Researcher: The target is a bacterial thiamine pyrophosphate enzyme N-terminal TPP-binding domain-containing protein: MDSKKAAQVIVQGLKKAGIDFVATLPDLKVVEVIGAVDGDPEIKHVPLCREEEGVGICAGAYLTGKKTALLMQNGVLLNSCNGLTTTCLQFQIPILLLVYYAGDFGDRGFTTVGSVTEPVLQGLGIRTYVLRKTEEVEEALRGAQILAEDSRRPVAVLLTKSVLGVK

The starting design is a 63-residue minibinder: SLEEEREEAIKFFKDLREEYKKKNGSVDKEETKKELKKRNPDIYAALSGASNGKSIDIIIKLI

Folding the sequences together gives this model.
Amino acid sequence: MDSKKAAQVIVQGLKKAGIDFVATLPDLKVVEVIGAVDGDPEIKHVPLCREEEGVGICAGAYLTGKKTALLMQNGVLLNSCNGLTTTCLQFQIPILLLVYYAGDFGDRGFTTVGSVTEPVLQGLGIRTYVLRKTEEVEEALRGAQILAEDSRRPVAVLLTKSVLGVK
Amino acid sequence: SLEEEREEAIKFFKDLREEYKKKNGSVDKEETKKELKKRNPDIYAALSGASNGKSIDIIIKLI
């Protein structure tokens, strides 16, 4: 599946899960998803320049009544652990974490970041779903959002290159 | 308690949205930040992070 079609599947999955607010941090592997989010009139898109801001902005948007997702690369997730702990876990705030899984099995160049991604999420007590096929997206996003809202905690959905339709 | 502060913050933004509707979208951003910090100090600090309240500026615009 090409990356533009994969991006549309992801955005439609977000909408079906009830997501109406998406914050994004730039990354070449998710550029088509960012574009699809930005182009959707039913989603408030907030592009971010500073990776530390994403958690706080999504948490605040939740407090204003939004259903939020945060799109980022797993390296950015590592920088977000403090905010996830002191804001979302402490104050019981759900966020759907959409994490591009760089350095996943067989991925060159980011293997150290990839190797710690799931252990770090497990250590924070954040339920995590790794997707490897684009057709898993709709059900996974729906289920992850239900879990996040019911548990009042972040839930992570890891998006591999295969899901994103990128190399 | 932290749960009480969470619920107070949710109520704060609901009340602000109602005020915004009544006043043609005229909400004093700096006064809103001061009141949020005063009534919800721990969650204000968490939302602000290292950004010195810039995240809160974006959040207020959602109202």

Where do they meet?

Modeller: Binder helices 1, 3 and 4 cover a largely nonpolar patch formed by target Ile57, Gly60, Leu63, Thr64 and Phe91, with Glu53 and Arg152 at its edges. All structures and binding outcomes here are predictions, with no experimental measurements behind them.

Researcher: In binder helix 1, Glu5 rests against target Phe91. How does E5F rank against the incumbent, our best design so far?

Modeller: Far below it in predicted binding. The mutant has no reliable docked position, so contacts cannot explain why.

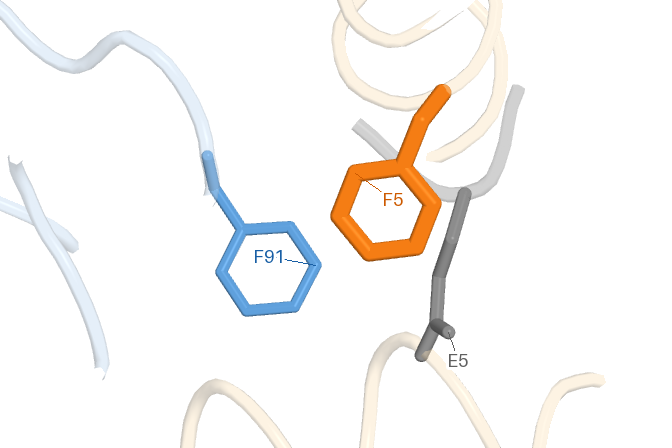
E5F beside target Phe91, with the old side chain gray, the new one orange and target residues blue. Dashes in these pictures mark polar contacts in a single prediction; a bond that most other predictions lack is treated as absent in the text.

Researcher: Ile43, in binder helix 3, touches target Leu63 and Phe91. Is I43F a stronger binder?

Modeller: No, it is predicted to be much weaker, with no dependable pose. The ring may be too bulky for that space.

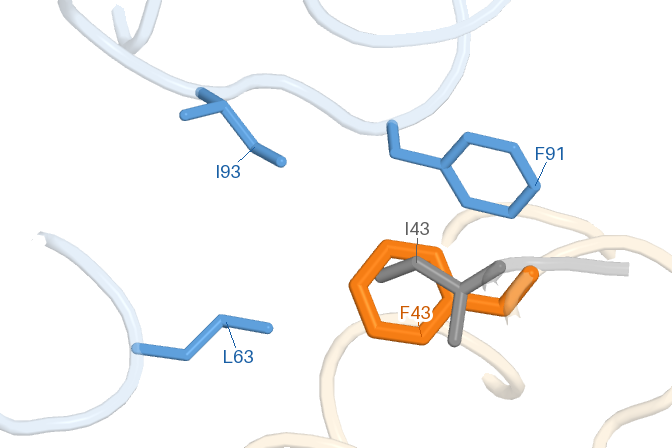
I43F with target Leu63, Phe91 and Ile93.

Researcher: Binder Arg6 hydrogen-bonds to target Tyr62 and the backbone of Phe91 and Gln92. Binder Arg17 bonds to target Thr64's backbone, and Ile59, in helix 4, covers target Gly60. True or false: R6F, R17E and I59R together favor binding.

Modeller: False; they strongly disfavor modelled binding, and the placement becomes uncertain. Losing arginine hydrogen bonds or burying a charge could be responsible.

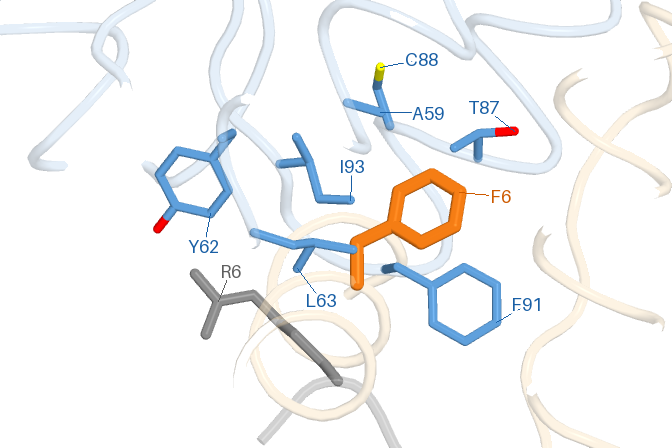
R6F overlaid on the incumbent's pose, near target Tyr62, Leu63 and Phe91.

Researcher: What does I43V do to binding, at that contact with target Leu63 and Phe91?

Modeller: Predicted binding becomes much weaker, without a convincing complex. Since valine and phenylalanine both fare badly, this position probably needs a closely matched size.

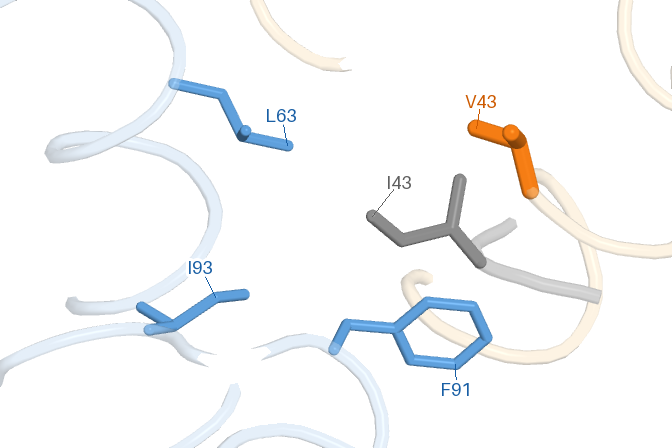
I43V with target Leu63, Phe91 and Ile93.

Researcher: R6W replaces the hydrogen-bonding arginine, and S51Y a loop serine that grazes target Glu53. Where does the pair rank?

Modeller: Far below the incumbent in the predictions, with no settled pose. Tryptophan probably cannot reproduce arginine's bonds, though either mutation could be responsible.

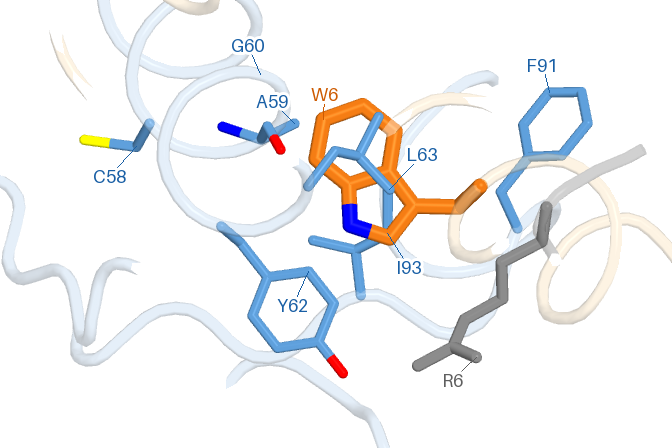
R6W overlaid on the incumbent's pose, near target Tyr62, Leu63 and Phe91.

Researcher: Binder Ala46 touches target Thr87, and binder Lys54 lies near the similarly charged target Arg50. Do A46I and K54R, together with I43L, strengthen binding?

Modeller: No, computed binding is much weaker and the docking unreliable. Isoleucine may crowd target Thr87, but no mutation is isolated here.

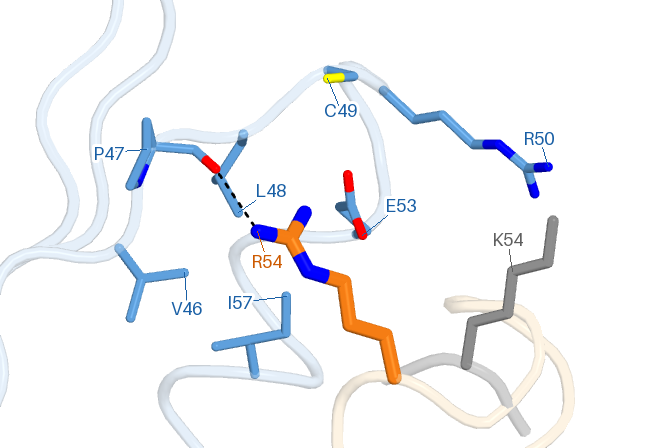
K54R near target Arg50, Glu53 and Ile57.

Researcher: Binder Leu2 lies against target Gln90 and Phe91. True or false: L2W, with R6I and S51K, favors binding.

Modeller: False; predicted binding falls sharply, leaving no trustworthy pose. Every mutant replacing binder Arg6 has fared badly, which suggests it matters, although it never changes alone.

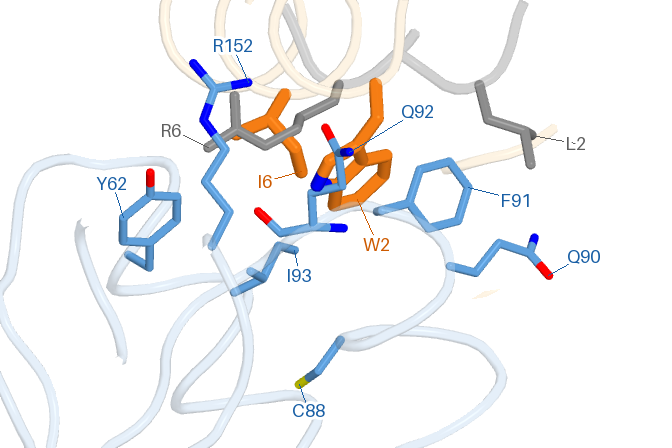
R6I and L2W overlaid on the incumbent's pose, near target Tyr62, Gln90 and Phe91.

Researcher: Binder Glu3 forms a salt bridge with target Arg152, and binder Leu47 covers target Ala59, Gly60 and Leu63. What follows from E3Q with L47H?

Modeller: Much weaker predicted binding, with the complex unresolved. Removing the charge and putting polar histidine on a nonpolar patch are both plausible costs.

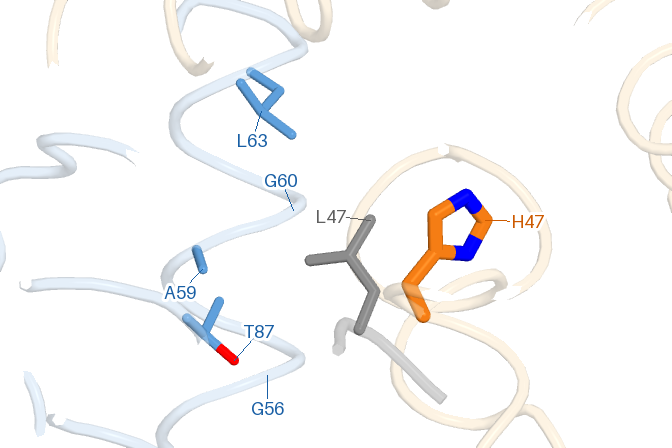
L47H overlaid on the incumbent's pose, near target Ala59, Gly60 and Leu63.

Researcher: K14R changes a helix 1 residue with no lasting target contact, while I43L and I59T alter those facing target Leu63 and Gly60. How does this mutant rank?

Modeller: Far below the incumbent, as modelled. Without a credible pose, the cause stays open.

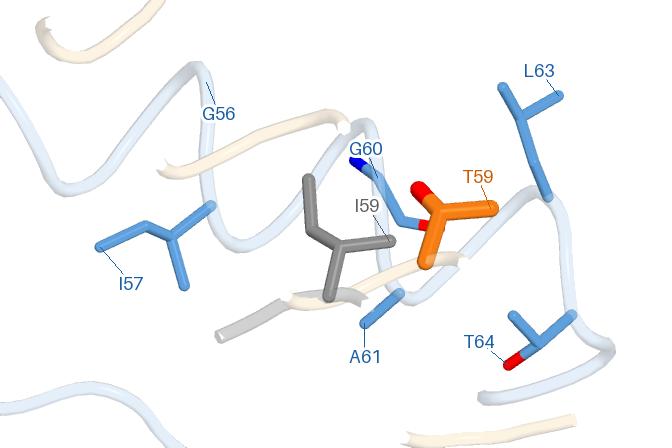
I59T near target Ile57, Gly60 and Thr64.

Researcher: L2Y alone replaces the leucine beside target Gln90 and Phe91. Is it a stronger binder?

Modeller: Yes, it is predicted to be stronger and becomes the incumbent. Tyrosine keeps both contacts, perhaps offering them a broader surface. Binder Ala9 gains contact with target Leu63, although binder Glu3 loses its salt bridge and Arg6 its bond to target Tyr62.

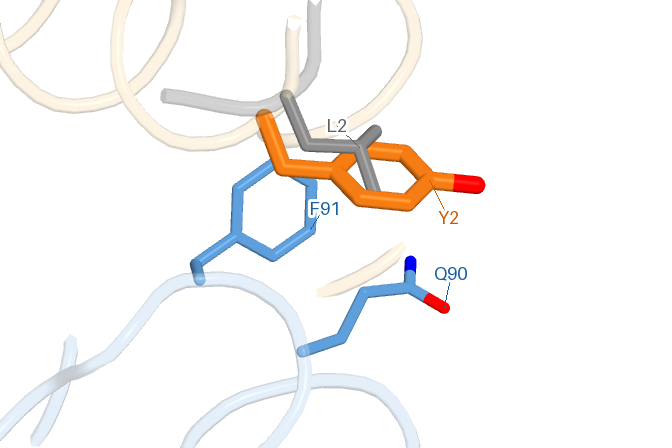
L2Y beside target Gln90 and Phe91.

Researcher: Binder Ala50, in helix 3, has no steady partner, and Ile58, in helix 4, touches target Ile57. True or false: adding A50Q and I58F favors binding.

Modeller: False; expected binding is far weaker, with no clear placement. The larger ring might fit poorly, but this pair cannot establish that.

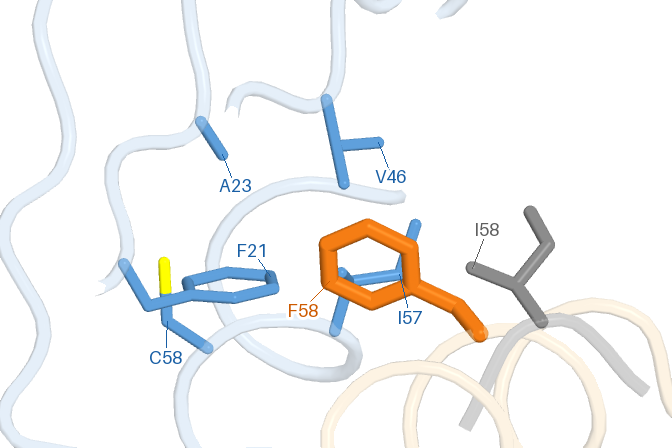
I58F overlaid on the incumbent's pose, near target Phe21, Val46 and Ile57.

Researcher: What happens when A50Q comes with I59T, over target Gly60, and I63L, at the binder's tail against target Thr64?

Modeller: Predicted binding becomes stronger, and all three join the incumbent. Binder Gln50 reaches target Glu52, while binder Thr59 and Leu63 keep their positions' partners. Smaller threonine may let helix 4 settle closer, as binder Ser55 now touches target Gly56, but the credit belongs to the combination.

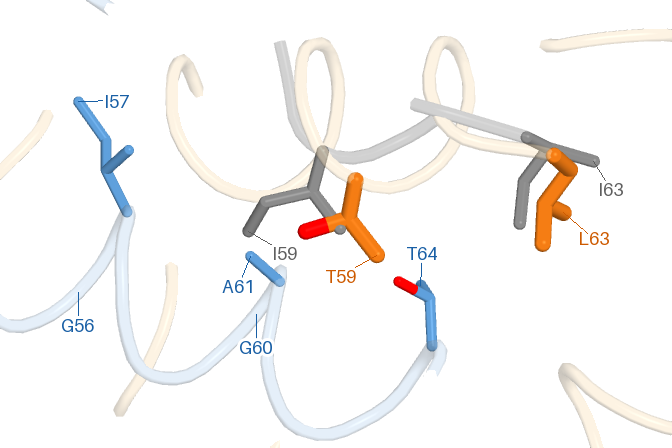
I59T and I63L near target Gly56, Gly60 and Thr64.

Researcher: Binder Ile58 now touches target Val46 and Ile57. Where does I58F rank alone?

Modeller: Below the incumbent in predicted binding. The ring adds target Phe21, but binder Leu47 loses target Ala59 and Gly60. Extra bulk seems to disturb neighboring packing.

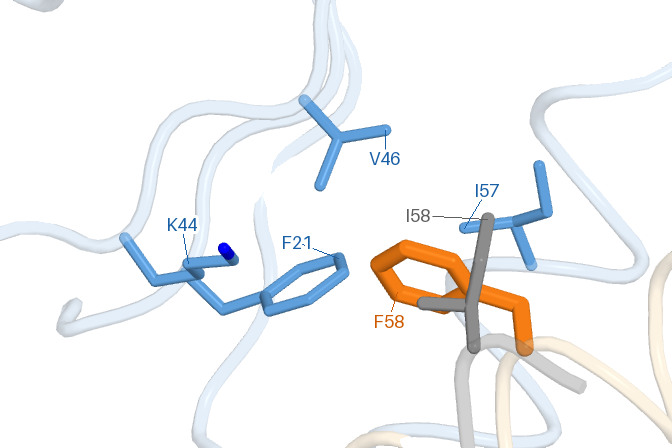
I58F among target Phe21, Lys44, Val46 and Ile57.

Researcher: Is binding stronger if I58F comes with Y2P, replacing the tyrosine on target Gln90 and Phe91?

Modeller: No, it is computed to be weaker than the incumbent's. Both positions keep their partners, but binder Ile43 loses target Leu63 and binder Leu47 loses target Ala59. I58F is the likelier cause, given its effect alone.

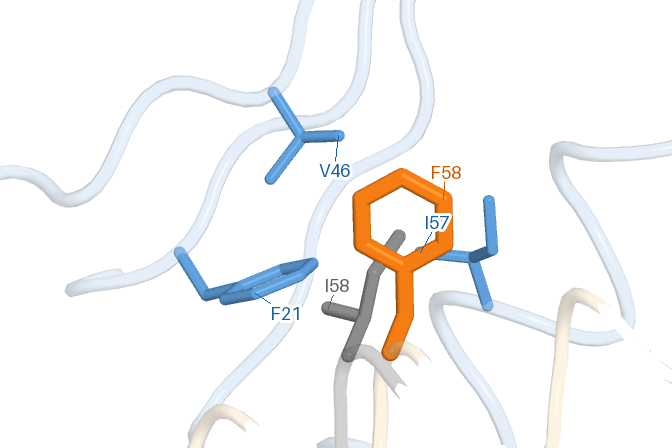
I58F beside target Phe21, Val46 and Ile57.

Researcher: True or false: I43L alone, at the contact with target Leu63 and Phe91, favors binding.

Modeller: False; predicted binding is about unchanged, so the incumbent stays. Leucine keeps target Phe91 but loses Leu63. Matching isoleucine's size may be enough in this background.

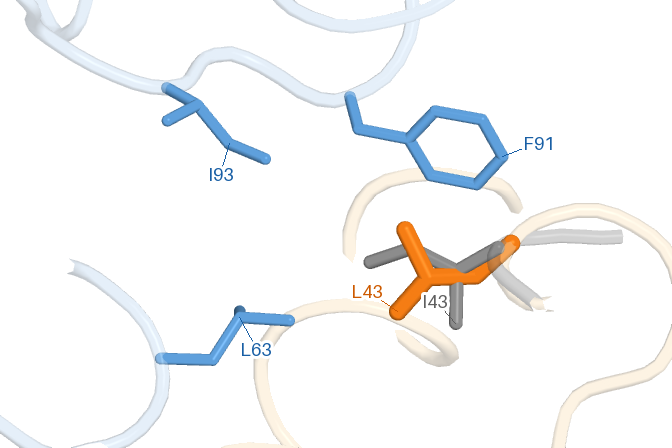
I43L with target Leu63, Phe91 and Ile93.

Researcher: Binder Glu7 brushes target Arg152, and binder Ser55 sits on target Gly56 and Ile57. What do E7A and S55Q do, together with Y2V beside target Gln90 and Phe91?

Modeller: Modelled binding becomes much weaker. Valine loses target Gln90, alanine has no steady contact, and glutamine keeps serine's partners. Lost packing, lost charge attraction or crowding could each contribute.

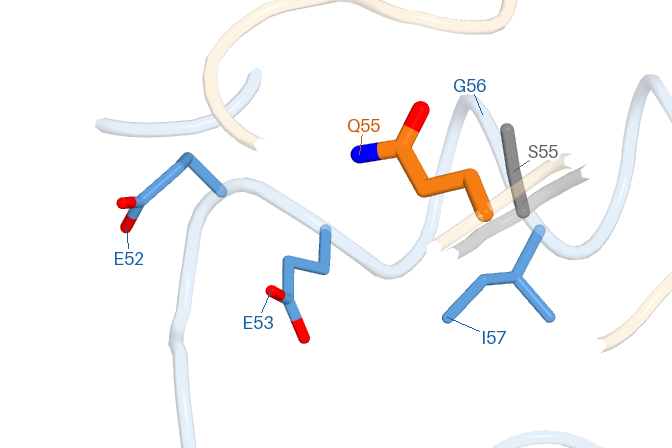
S55Q near target Glu53, Gly56 and Ile57.

Researcher: How does Y2P with I43L rank, changing two residues that touch target Phe91?

Modeller: About level in predicted binding, so neither is kept. Proline holds target Gln90 and Phe91, while leucine again holds only Phe91. Proline is probably tolerated because a helix's first turn needs no backbone hydrogen-bond donor there.

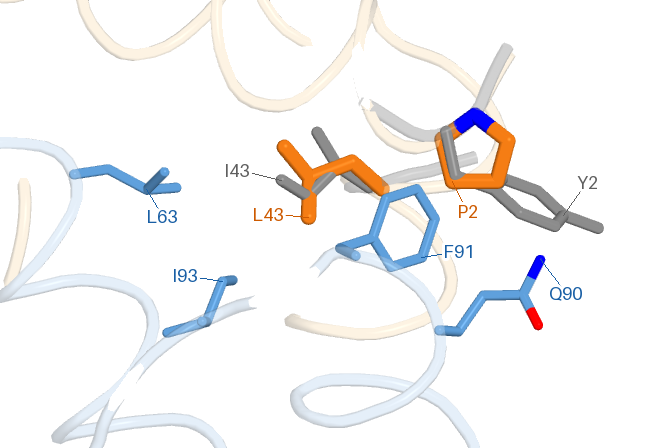
I43L and Y2P near target Leu63, Gln90 and Phe91.

Researcher: Leu36, in binder helix 2, has no persistent target contact. Does L36F with Y2P give a stronger binder?

Modeller: Yes, the prediction is stronger, and both are kept. Proline retains tyrosine's partners, and phenylalanine only skims target Leu63. Binder Arg6 regains its bond to target Tyr62, which binder Ile10 now touches too. Since Y2P looks neutral in other mutants, L36F may help by adjusting the binder's core, though it is never tested alone.

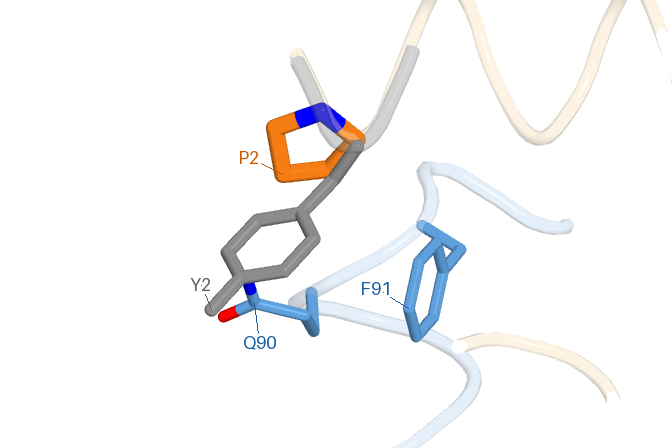
Y2P beside target Gln90 and Phe91.

Researcher: Which design is best overall?

Modeller: This one, carrying L2P, L36F, A50Q, I59T and I63L. Its predicted binding is far better than the starting design's, and its interface is confidently modelled: SPEEEREEAIKFFKDLREEYKKKNGSVDKEETKKEFKKRNPDIYAALSGQSNGKSIDITIKLL

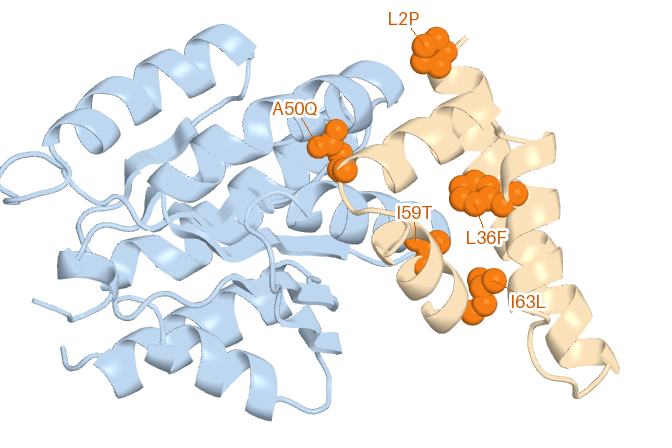
The whole final complex, with the target pale blue, the binder pale orange and side chains that differ from the start as orange spheres.

Researcher: What does this target want from a binder?

Modeller: The predictions favor closely fitted nonpolar side chains at the center: binder Ile10, Phe13 and Ile43 around target Leu63, binder Leu47 over target Ala59 and Gly60, and binder Ile58 on target Ile57. Binder position 2 accepts proline or tyrosine against target Gln90 and Phe91.

Around that center, they favor keeping binder Arg6 and Arg17 for backbone hydrogen bonds, Glu3 and Glu7 opposite target Arg152, and binder Lys54 opposite target Glu53. The best binder also has small Ser55 and Thr59 against the target helix, plus Phe36 and Gln50. Support for these comes from contacts and combined mutations only.

They disfavor phenylalanine at binder positions 5, 43 and 58, and valine at 43, where a side chain the size of isoleucine or leucine appears to fit best.